Client: The target is a pyridoxamine 5'-phosphate oxidase family protein from Actinomycetota, possibly just one domain of it: MPIPREQLRLTGDELDELLTTERTLRAATTSPEGLPHIAPLWFVWRDGAIWVNSLRRSKRSHDLADGSAVALCVDTGVRYEELRGAVLYGRFAAATDEAGLDRVKAEFARKYWGAESIPELKSHEWLVLRPDRVVSWDFHKIPAGRDRRLEARKPSPGN

The starting minibinder is: SAEEEAAQAQNIIAGLSPHQARRFLRGMLAFLGHSAAFSDGGGDADKELRELMRAFQKLFEKVQALVEREDHHHHH

Folding the sequences together gives this model.
């Protein structure tokens, strides 16, 4: 691929758009022994952070209790030129004392249930991740192969 | 408890149309079902989650009956 990876990156606005419109992420954690666990989650992107309502009795929760770093993947697209996504790295923290959690809960309710609130579920906990590193791609930024072939067919001025 | 959490859901849906309430309860059941699929398998925690899902399923069935009556009425 002749295009540098930096040219394929999402801008801040493009990342916001991806994370606001997509409905699931894949959350990856590891046990202390290095065993990976991965599962899809519903999420809200707000205030530069990912917020989830996560089941307390899950393999993810055990990994997090043991200090697991986290990778979160959001992607979309079917055709090669439509592929775009991001991986956000960081650690989850409990969101119980976070300013803005009430707004997150309302946004979560609107996004997934079309309502202004949801029940408080004792089986679940609110977690927040502020990413410390983001990797992203947008393959719309690759020049179209047909366009490149057409440009290559144009006669060059004499060298 | 499951009863208290279902009562919260009932209060939320009281201000919604039957179709909106059904969408909400479908979403809650999907969310809980997904959570259950990724549990650590603990028996007591699984029992609590099943009781909650039953409570929401009961609400869903009541709302589904209202939706069906409303759809029949509107169709005619």
């Amino acid at each position: 691929m002749p295009i540098p990876r930096e040219q394929l990156r999402l801008t801040g606005d493009e990342l916001d758009e991806l994370l606001t419109t997509e409905r699931t992420l894949r959350a990856a954690t590891t046990s202390p022994e290095g065993l990976p666990h991965i599962a899809p989650l519903w999420f809200v992107w707000r205030d530069g952070a990912i917020w989830v309502n996560s089941l307390r009795r899950s393999k993810r929760s055990h990994d997090l209790a043991d200090g697991s770093a986290v990778a979160l993947c959001v992607d979309t697209g079917v055709r090669y030129e439509e592929l775009r996504g991001a991986v956000l790295y960081g650690r989850f923290a409990a969101a119980t004392d976070e300013a803005g959690l009430d707004r997150v809960k309302a946004e979560f309710a609107r996004k997934y249930w079309g309502a202004e609130s949801i029940p408080e579920l004792k089986s679940h906990e609110w977690l927040v991740l502020r990413p410390d590193r983001v990797v992203s791609w947008d393959f719309h930024k690759i020049p179209a192969g047909r366009d490149r072939r057409l440009e290559a067919r144009k006669p060059s001025p004499g060298n | 408890s499951a009863e208290e959490e279902a009562a919260q859901a009932q209060n939320i849906i009281a201000g919604l149309s039957p179709h909106q309430a059904r969408r909400f309860l479908r979403g809650m059941l999907a969310f809980l079902g997904h959570s259950a699929a990724f549990s650590d398998g603990g028996g007591d925690a699984d029992k609590e989650l099943r009781e909650l899902m039953r409570a929401f399923q009961k609400l869903f069935e009541k709302v589904q009956a209202l939706v069906e009556r409303e759809d029949h009425h509107h169709h005619h």

How does it sit?

Consultant: All structures and binding outcomes here are computational predictions, not measurements. The binder's second helix supplies much of the contact: Phe24, Met28 and Phe31 gather around target Trp113, while His34 and Phe38 reach target Pro40. The first helix lies along the target loop from Ser117 to Lys122. Asp40, in a binder loop, forms a salt bridge with target Arg57, and the third helix touches target Leu55, Arg57 and Pro119.

Client: What happens with F24Y and M28D?

Consultant: This mutant is expected to be a much weaker binder. It yields no reliable pose, so its contacts are unknown. Binder Met28 originally rests against target Trp113, Pro119 and Leu121, and burying a charge there is probably costly, though the hydroxyl added at binder position 24 may contribute.

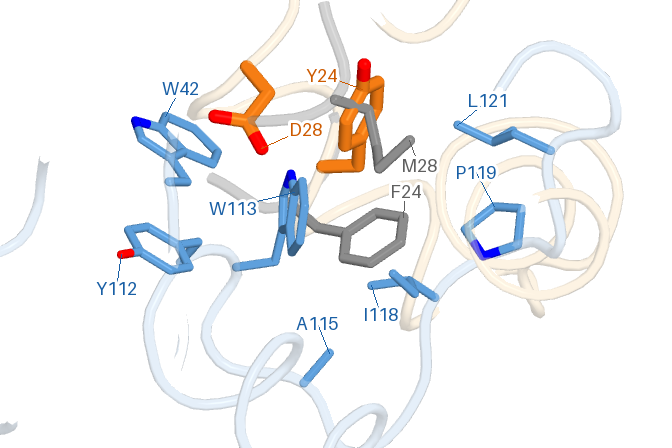
F24Y and M28D are overlaid on the earlier pose near target Trp113, Ile118 and Pro119, with old side chains gray, new ones orange and target residues blue. The close-ups each come from a single predicted structure, whose polar contacts are dashed; the description keeps to bonds found in a majority of the models.

Client: And F31M with F56Y?

Consultant: Predicted binding is far weaker. Binder Phe31 fits among target Trp42, Asn53, Trp113, Leu121 and His124. Methionine keeps most of those neighbors but loses His124, while binder Tyr56 only grazes target Pro119. A flexible chain may fill the pocket less well than a flat ring, but either mutation could be responsible.

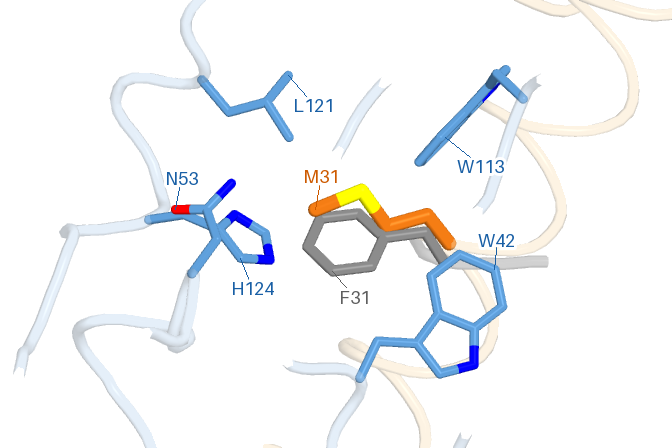
F31M is shown with target Trp42, Asn53, Trp113, Leu121 and His124.

Client: How about L32A and L49H?

Consultant: The calculation strongly disfavors them. Binder His49 still meets target Leu55, as leucine does, and position 32 has little target contact to lose. Yet binder Asp40 loses its hydrogen bonds to target Arg57 and His62, and the third helix picks up new neighbors. The leucines may help hold the binder in shape.

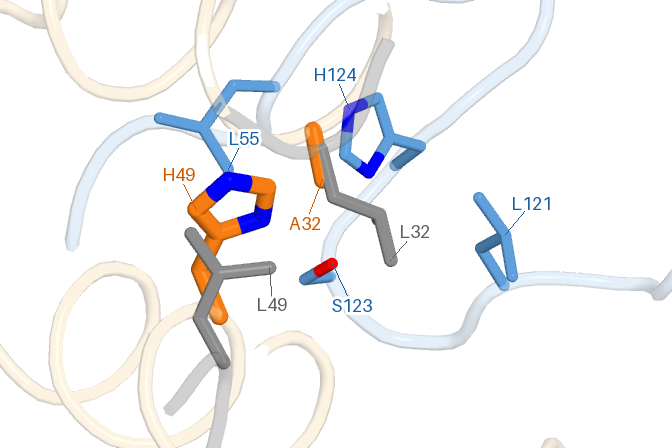
L49H and L32A appear beside target Leu55, Leu121 and His124.

Client: What does E5L do together with F24Y?

Consultant: The pair is predicted to impair binding. Binder Leu5 stays against target Leu121 but cannot make glutamate's hydrogen bond to the Lys122 backbone, and binder Gln8 loses its bond to target Glu120. Binder Tyr24 retains phenylalanine's partners, so I suspect the loosened first helix, without being able to clear the tyrosine.

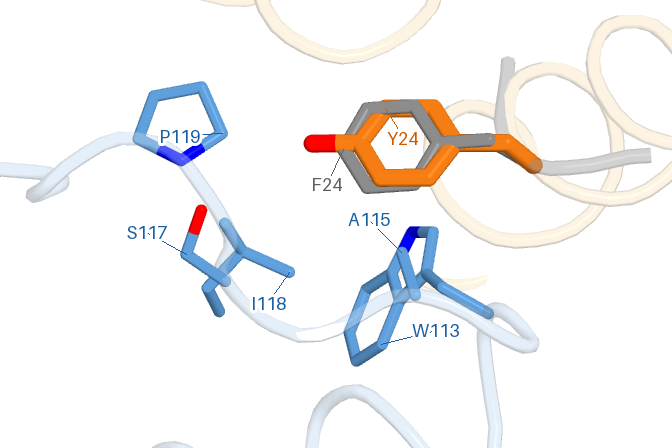
F24Y is drawn against target Trp113, Ala115 and Ile118.

Client: What about R23M with E48D?

Consultant: These are predicted to be neutral. Binder Arg23 only brushes target Trp113 and Gly114, as Glu48 does target Lys122, and neither replacement makes a lasting contact. Both positions seem peripheral. The incumbent, meaning the best design so far, is still the starting one.

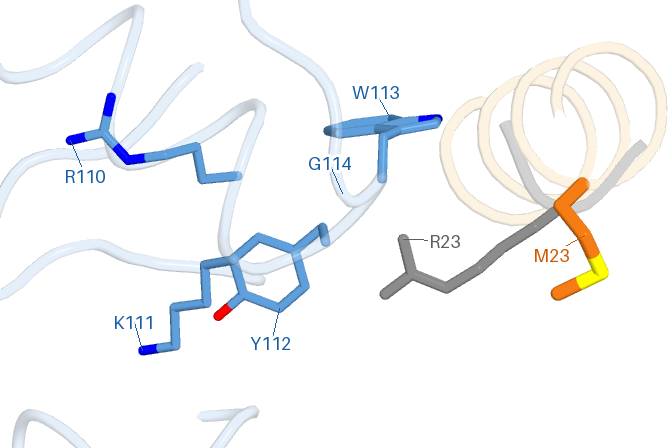
R23M is shown near target Trp113 and Gly114.

Client: And H34M with F38N?

Consultant: This mutant is expected to be a stronger binder and becomes the incumbent. Binder Met34 gives up histidine's hydrogen bond to the backbone of target Pro40, but spreads across Pro40, Leu41 and Trp42. At binder position 38, a ring lying on target Ala39 and Pro40 gives way to an asparagine that hydrogen bonds with Arg60 and, backbone to backbone, with Lys59. A polar group plausibly suits this basic edge, though the credit belongs to the pair.

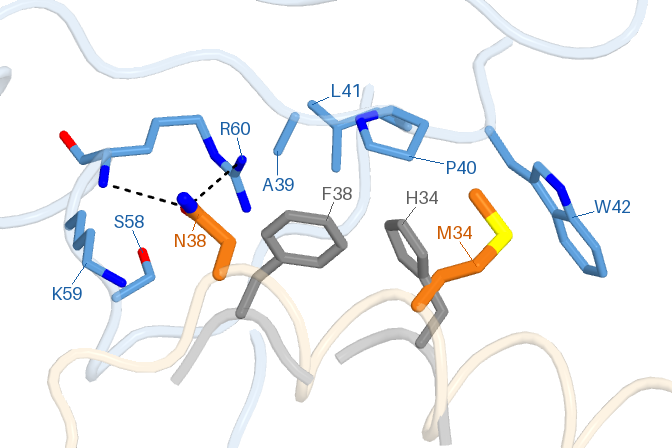
F38N and H34M are shown with target Ala39, Pro40, Trp42, Lys59 and Arg60.

Client: With those carried forward, what do G27P and S39A do?

Consultant: Predicted binding is essentially unchanged, so neither is kept. Binder Pro27 reaches target Trp42, Tyr112 and Trp113, gaining surface that glycine lacks, while binder Ala39 loses the backbone hydrogen bond that Ser39 makes to target Lys59. Gain and loss may cancel.

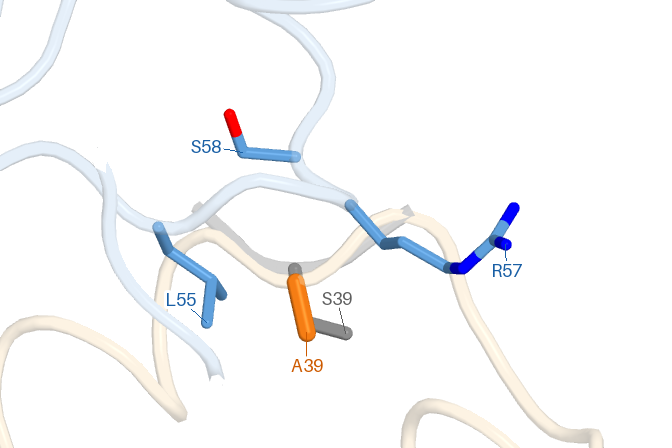
S39A is drawn beside target Leu55, Arg57 and Ser58.

Client: How do Q8L and F31L fare?

Consultant: They are predicted to be highly deleterious, and no trustworthy pose emerges. Leucine cannot reproduce binder Gln8's side-chain hydrogen bond to target Glu120. It is also smaller than binder Phe31, which in the incumbent touches target Phe108 as well. Both replacements of that ring accompany large predicted losses, suggesting it matters, although neither comes alone.

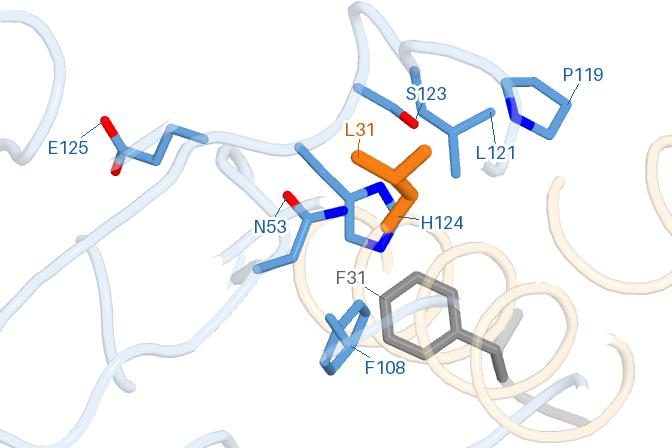
F31L is overlaid on the earlier pose among target Asn53, Phe108, Leu121 and His124.

Client: What about R23H and L52Q?

Consultant: The calculation has no real preference, and the incumbent stays. Binder His23 settles against target Trp113, and Gln52 hydrogen bonds to target Ser123, where the old residues hardly make contact. Binder Ile12 meanwhile slips off target Pro119. New contacts at the rim need not add up to a predicted gain.

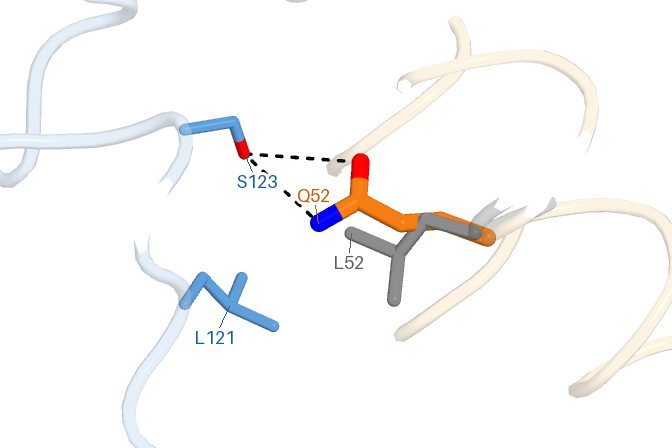
L52Q appears with target Leu121 and Ser123.

Client: And F24Q with L49Y?

Consultant: Together they are predicted to impair binding severely. Binder Gln24 still touches target Trp113 and hydrogen bonds to its backbone, but abandons Ala115 and Ile118. Binder Tyr49 loses leucine's hold on target Leu55. Two nonpolar contacts are eroded at once, and a polar bond apparently cannot compensate.

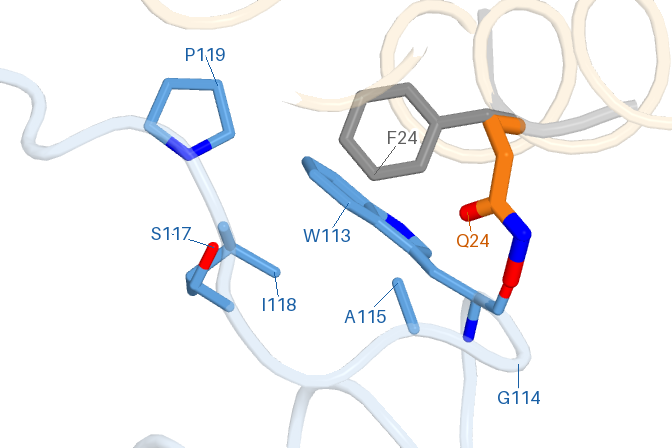
F24Q is shown with target Trp113, Ala115 and Ile118.

Client: What follows from I12V and S35P?

Consultant: Predicted binding is much weaker, with no dependable pose to inspect. Valine shortens a binder side chain that rests on target Ile118 and Pro119. Proline removes the hydroxyl that binder Ser35 offers to target His124 and can kink the second helix. That seems the harsher mutation, but their effects are not separated.

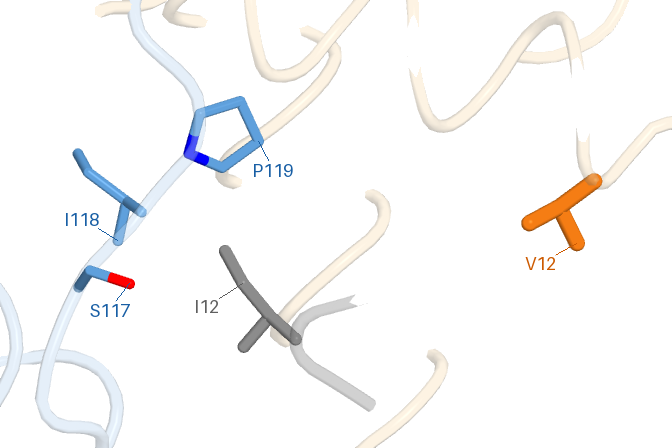
I12V is overlaid on the earlier pose by target Ser117, Ile118 and Pro119.

Client: How about R23K with N38D?

Consultant: This mutant is predicted to be neutral and is not adopted. Binder Asp38 trades asparagine's hydrogen bonds with target Arg60 for a salt bridge, keeps the backbone bond to Lys59, and adds a hydrogen bond to target His37. Binder Lys23 has no stable partner. An amide and an acid appear to serve about equally at position 38.

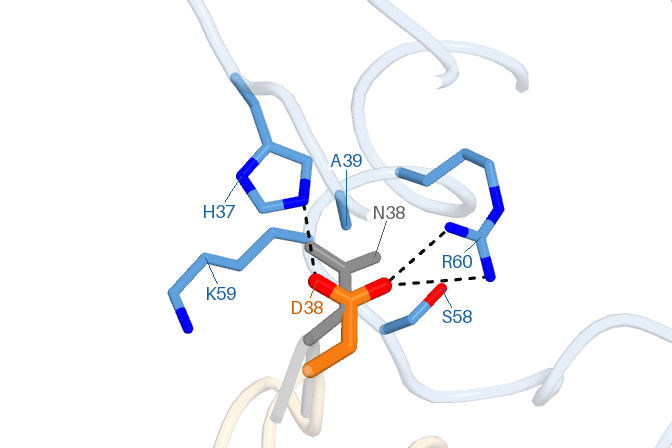
N38D is drawn with target His37, Ala39, Lys59 and Arg60.

Client: What do E5M and E48L do?

Consultant: The calculation disfavors them. Binder Met5 lies along target Glu120, Leu121 and Lys122, and binder Leu48 gains contact with target Lys122 and Ser123. However, the hydrogen bond to the Lys122 backbone disappears, as it does with leucine at position 5. Removing two acids beside a lysine may cost more than the added packing returns.

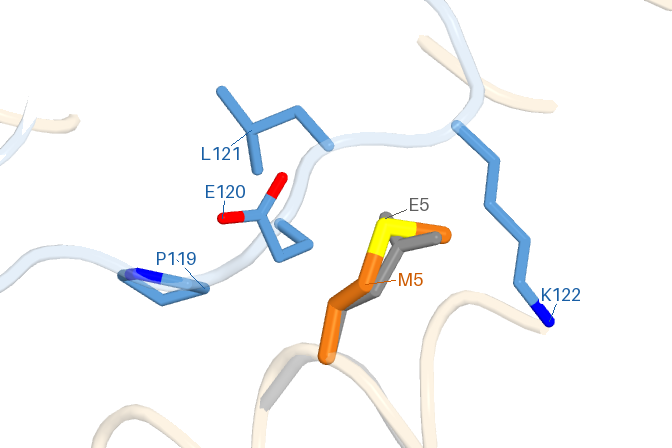
E5M is shown along target Glu120, Leu121 and Lys122.

Client: And I12Q with A45Q?

Consultant: The result is expected to be a weaker binder. The glutamines make new hydrogen bonds, binder Gln12 to the backbone of target Ser117 and Gln45 to that of Arg57. But isoleucine's packing on target Ile118 and Pro119 is gone, along with binder Gln8's bond to Glu120. Exposed hydrogen bonds compete with water, so they may be a poor exchange.

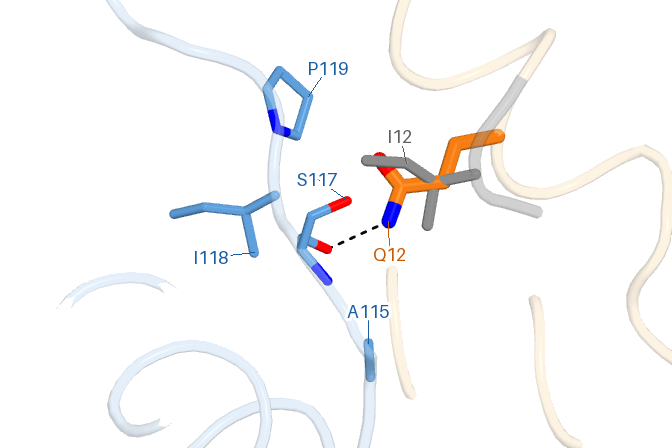
I12Q appears beside target Ser117, Ile118 and Pro119.

Client: What about G27A and G42D?

Consultant: They are predicted to improve binding, making this mutant the incumbent. Both glycines hardly touch the target. Binder Ala27 now places a methyl against target Trp42 and Trp113, and Asp42 joins binder Asp40 in pairing with target Arg57. Alanine also suits a helix better than glycine does. Either mutation, or both, could supply the gain.

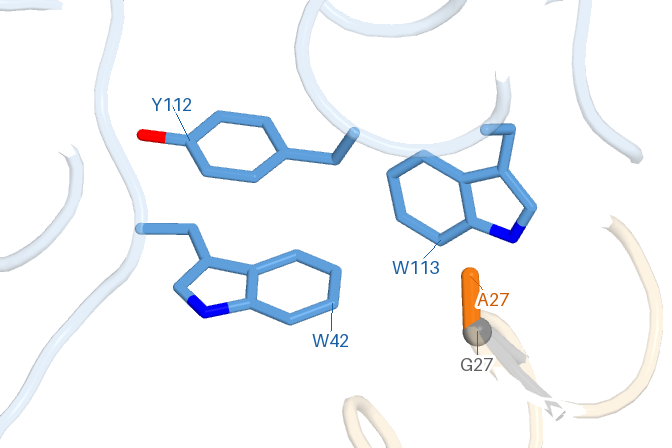
G27A is shown with target Trp42, Tyr112 and Trp113.

Client: On that background, how do Q8E and R23Q behave?

Consultant: Predicted binding stays about level, so the incumbent stands. Binder Glu8 remains on target Pro119 but loses the hydrogen bond to the Glu120 backbone, which suggests that bond is dispensable. Binder Gln23 makes no persistent contact, in keeping with a tolerant position.

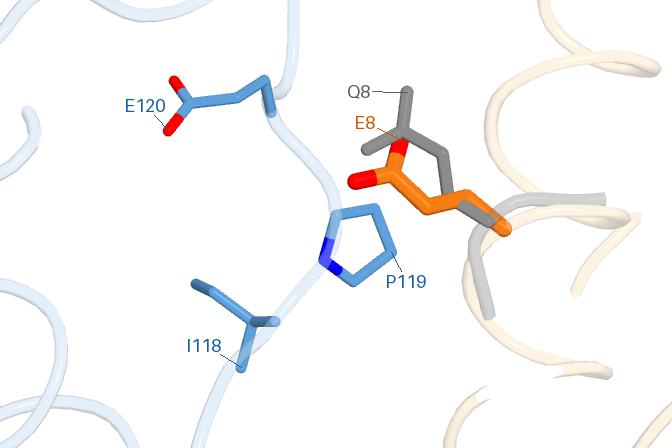
Q8E is drawn near target Pro119 and Glu120.

Client: And M28T with A36L?

Consultant: The pair is predicted to be neutral and is not retained. Binder Thr28 replaces methionine's packing on target Trp113 and Pro119 with a hydrogen bond to Trp113, while binder Phe24 gains contact with Pro119. Binder Leu36 finds no steady partner. Position 28 thus seems to accept a small polar residue, so aspartate's trouble, if it is the culprit earlier, may be its charge.

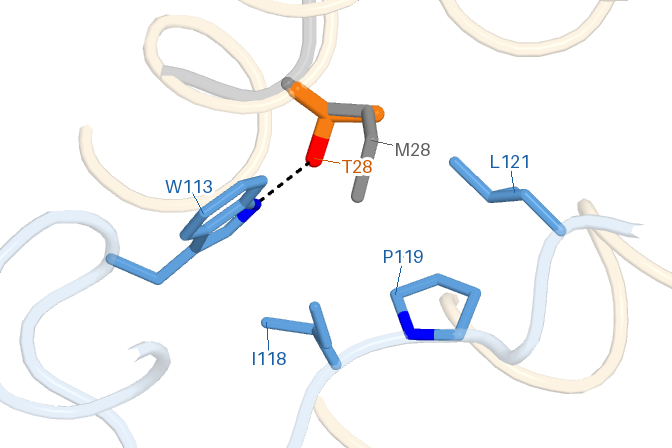
M28T is shown with target Trp113, Pro119 and Leu121.

Client: What happens with A9V and A45L?

Consultant: This mutant is predicted to be deleterious. Binder Val9 gains contact with target Pro119, but Leu45 meets target Leu55 and Ser123 in place of Arg57. Binder Asn38 and Ser39 both lose their backbone bonds to target Lys59. As with glutamine, extra bulk at position 45 may disturb the fit, though both come with a second mutation.

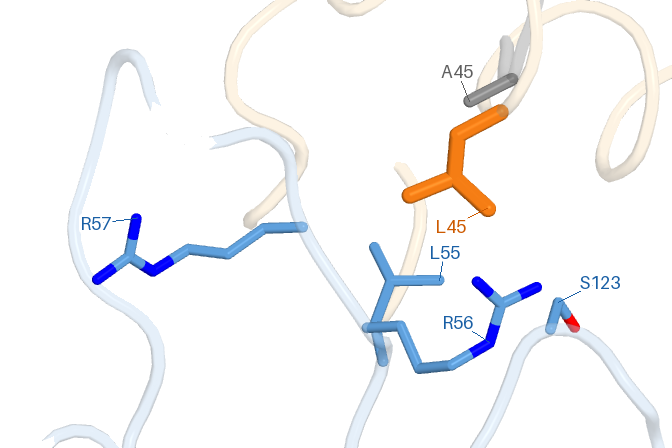
A45L appears among target Leu55, Arg57 and Ser123.

Client: How about M34H with N38H?

Consultant: Predicted binding is about the same, and the incumbent remains. Binder His34 recovers its hydrogen bond to target Pro40 but leaves Leu41 and Trp42. Binder His38 keeps target Ala39 while losing the bonds to Lys59 and Arg60. The contacts do not explain why this costs so little, and it cautions against treating Met34 or Asn38 as essential.

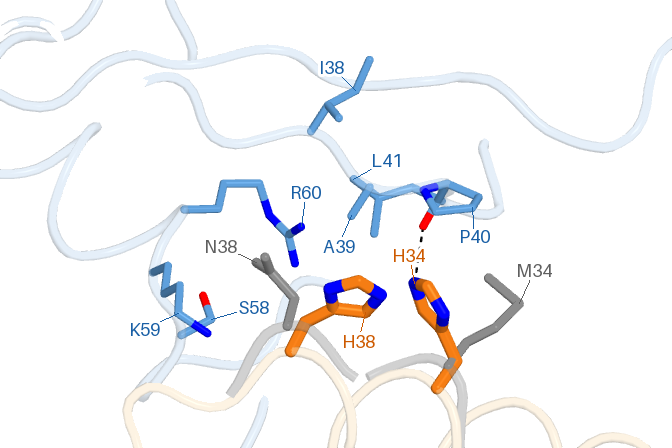
N38H and M34H are shown with target Ala39, Pro40, Leu41, Lys59 and Arg60.

Client: Which design comes out best overall?

Consultant: The one carrying G27A, H34M, F38N and G42D. Its interface is modelled with confidence, and it is expected to be a much stronger binder than the start: SAEEEAAQAQNIIAGLSPHQARRFLRAMLAFLGMSAANSDGDGDADKELRELMRAFQKLFEKVQALVEREDHHHHH

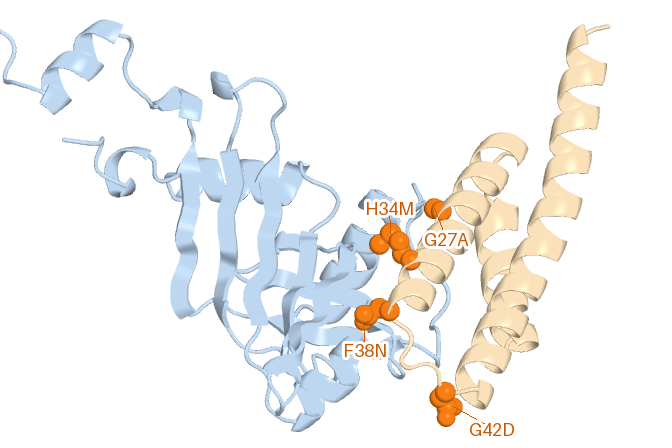
The whole final complex has the target in pale blue, the binder in pale orange and the side chains that differ from the start as orange spheres.

Client: So what does this target want from a binder?

Consultant: The predictions favor a nonpolar center against target Trp42, Trp113, Ile118 and Leu121. On the binder, that means phenylalanine at 24 and 31, isoleucine at 12, methionine or threonine at 28, and alanine at 27. Leucine at 49 covers target Leu55, and serine at 35 bonds to target His124.

Around that center they favor polar partners: binder Glu5 for the target Lys122 backbone, aspartates at 40 and 42 for target Arg57, and asparagine or aspartate at 38 for target Arg60. Methionine at 34 fits, though histidines at 34 and 38 together do about as well. Position 23 is permissive.

The predictions argue against replacing the central rings or the leucines at 32 and 49, and against a charge at 28, proline at 35, nonpolar residues at 5 and bulk at 45. Since the mutations come in pairs, each of these preferences is an inference.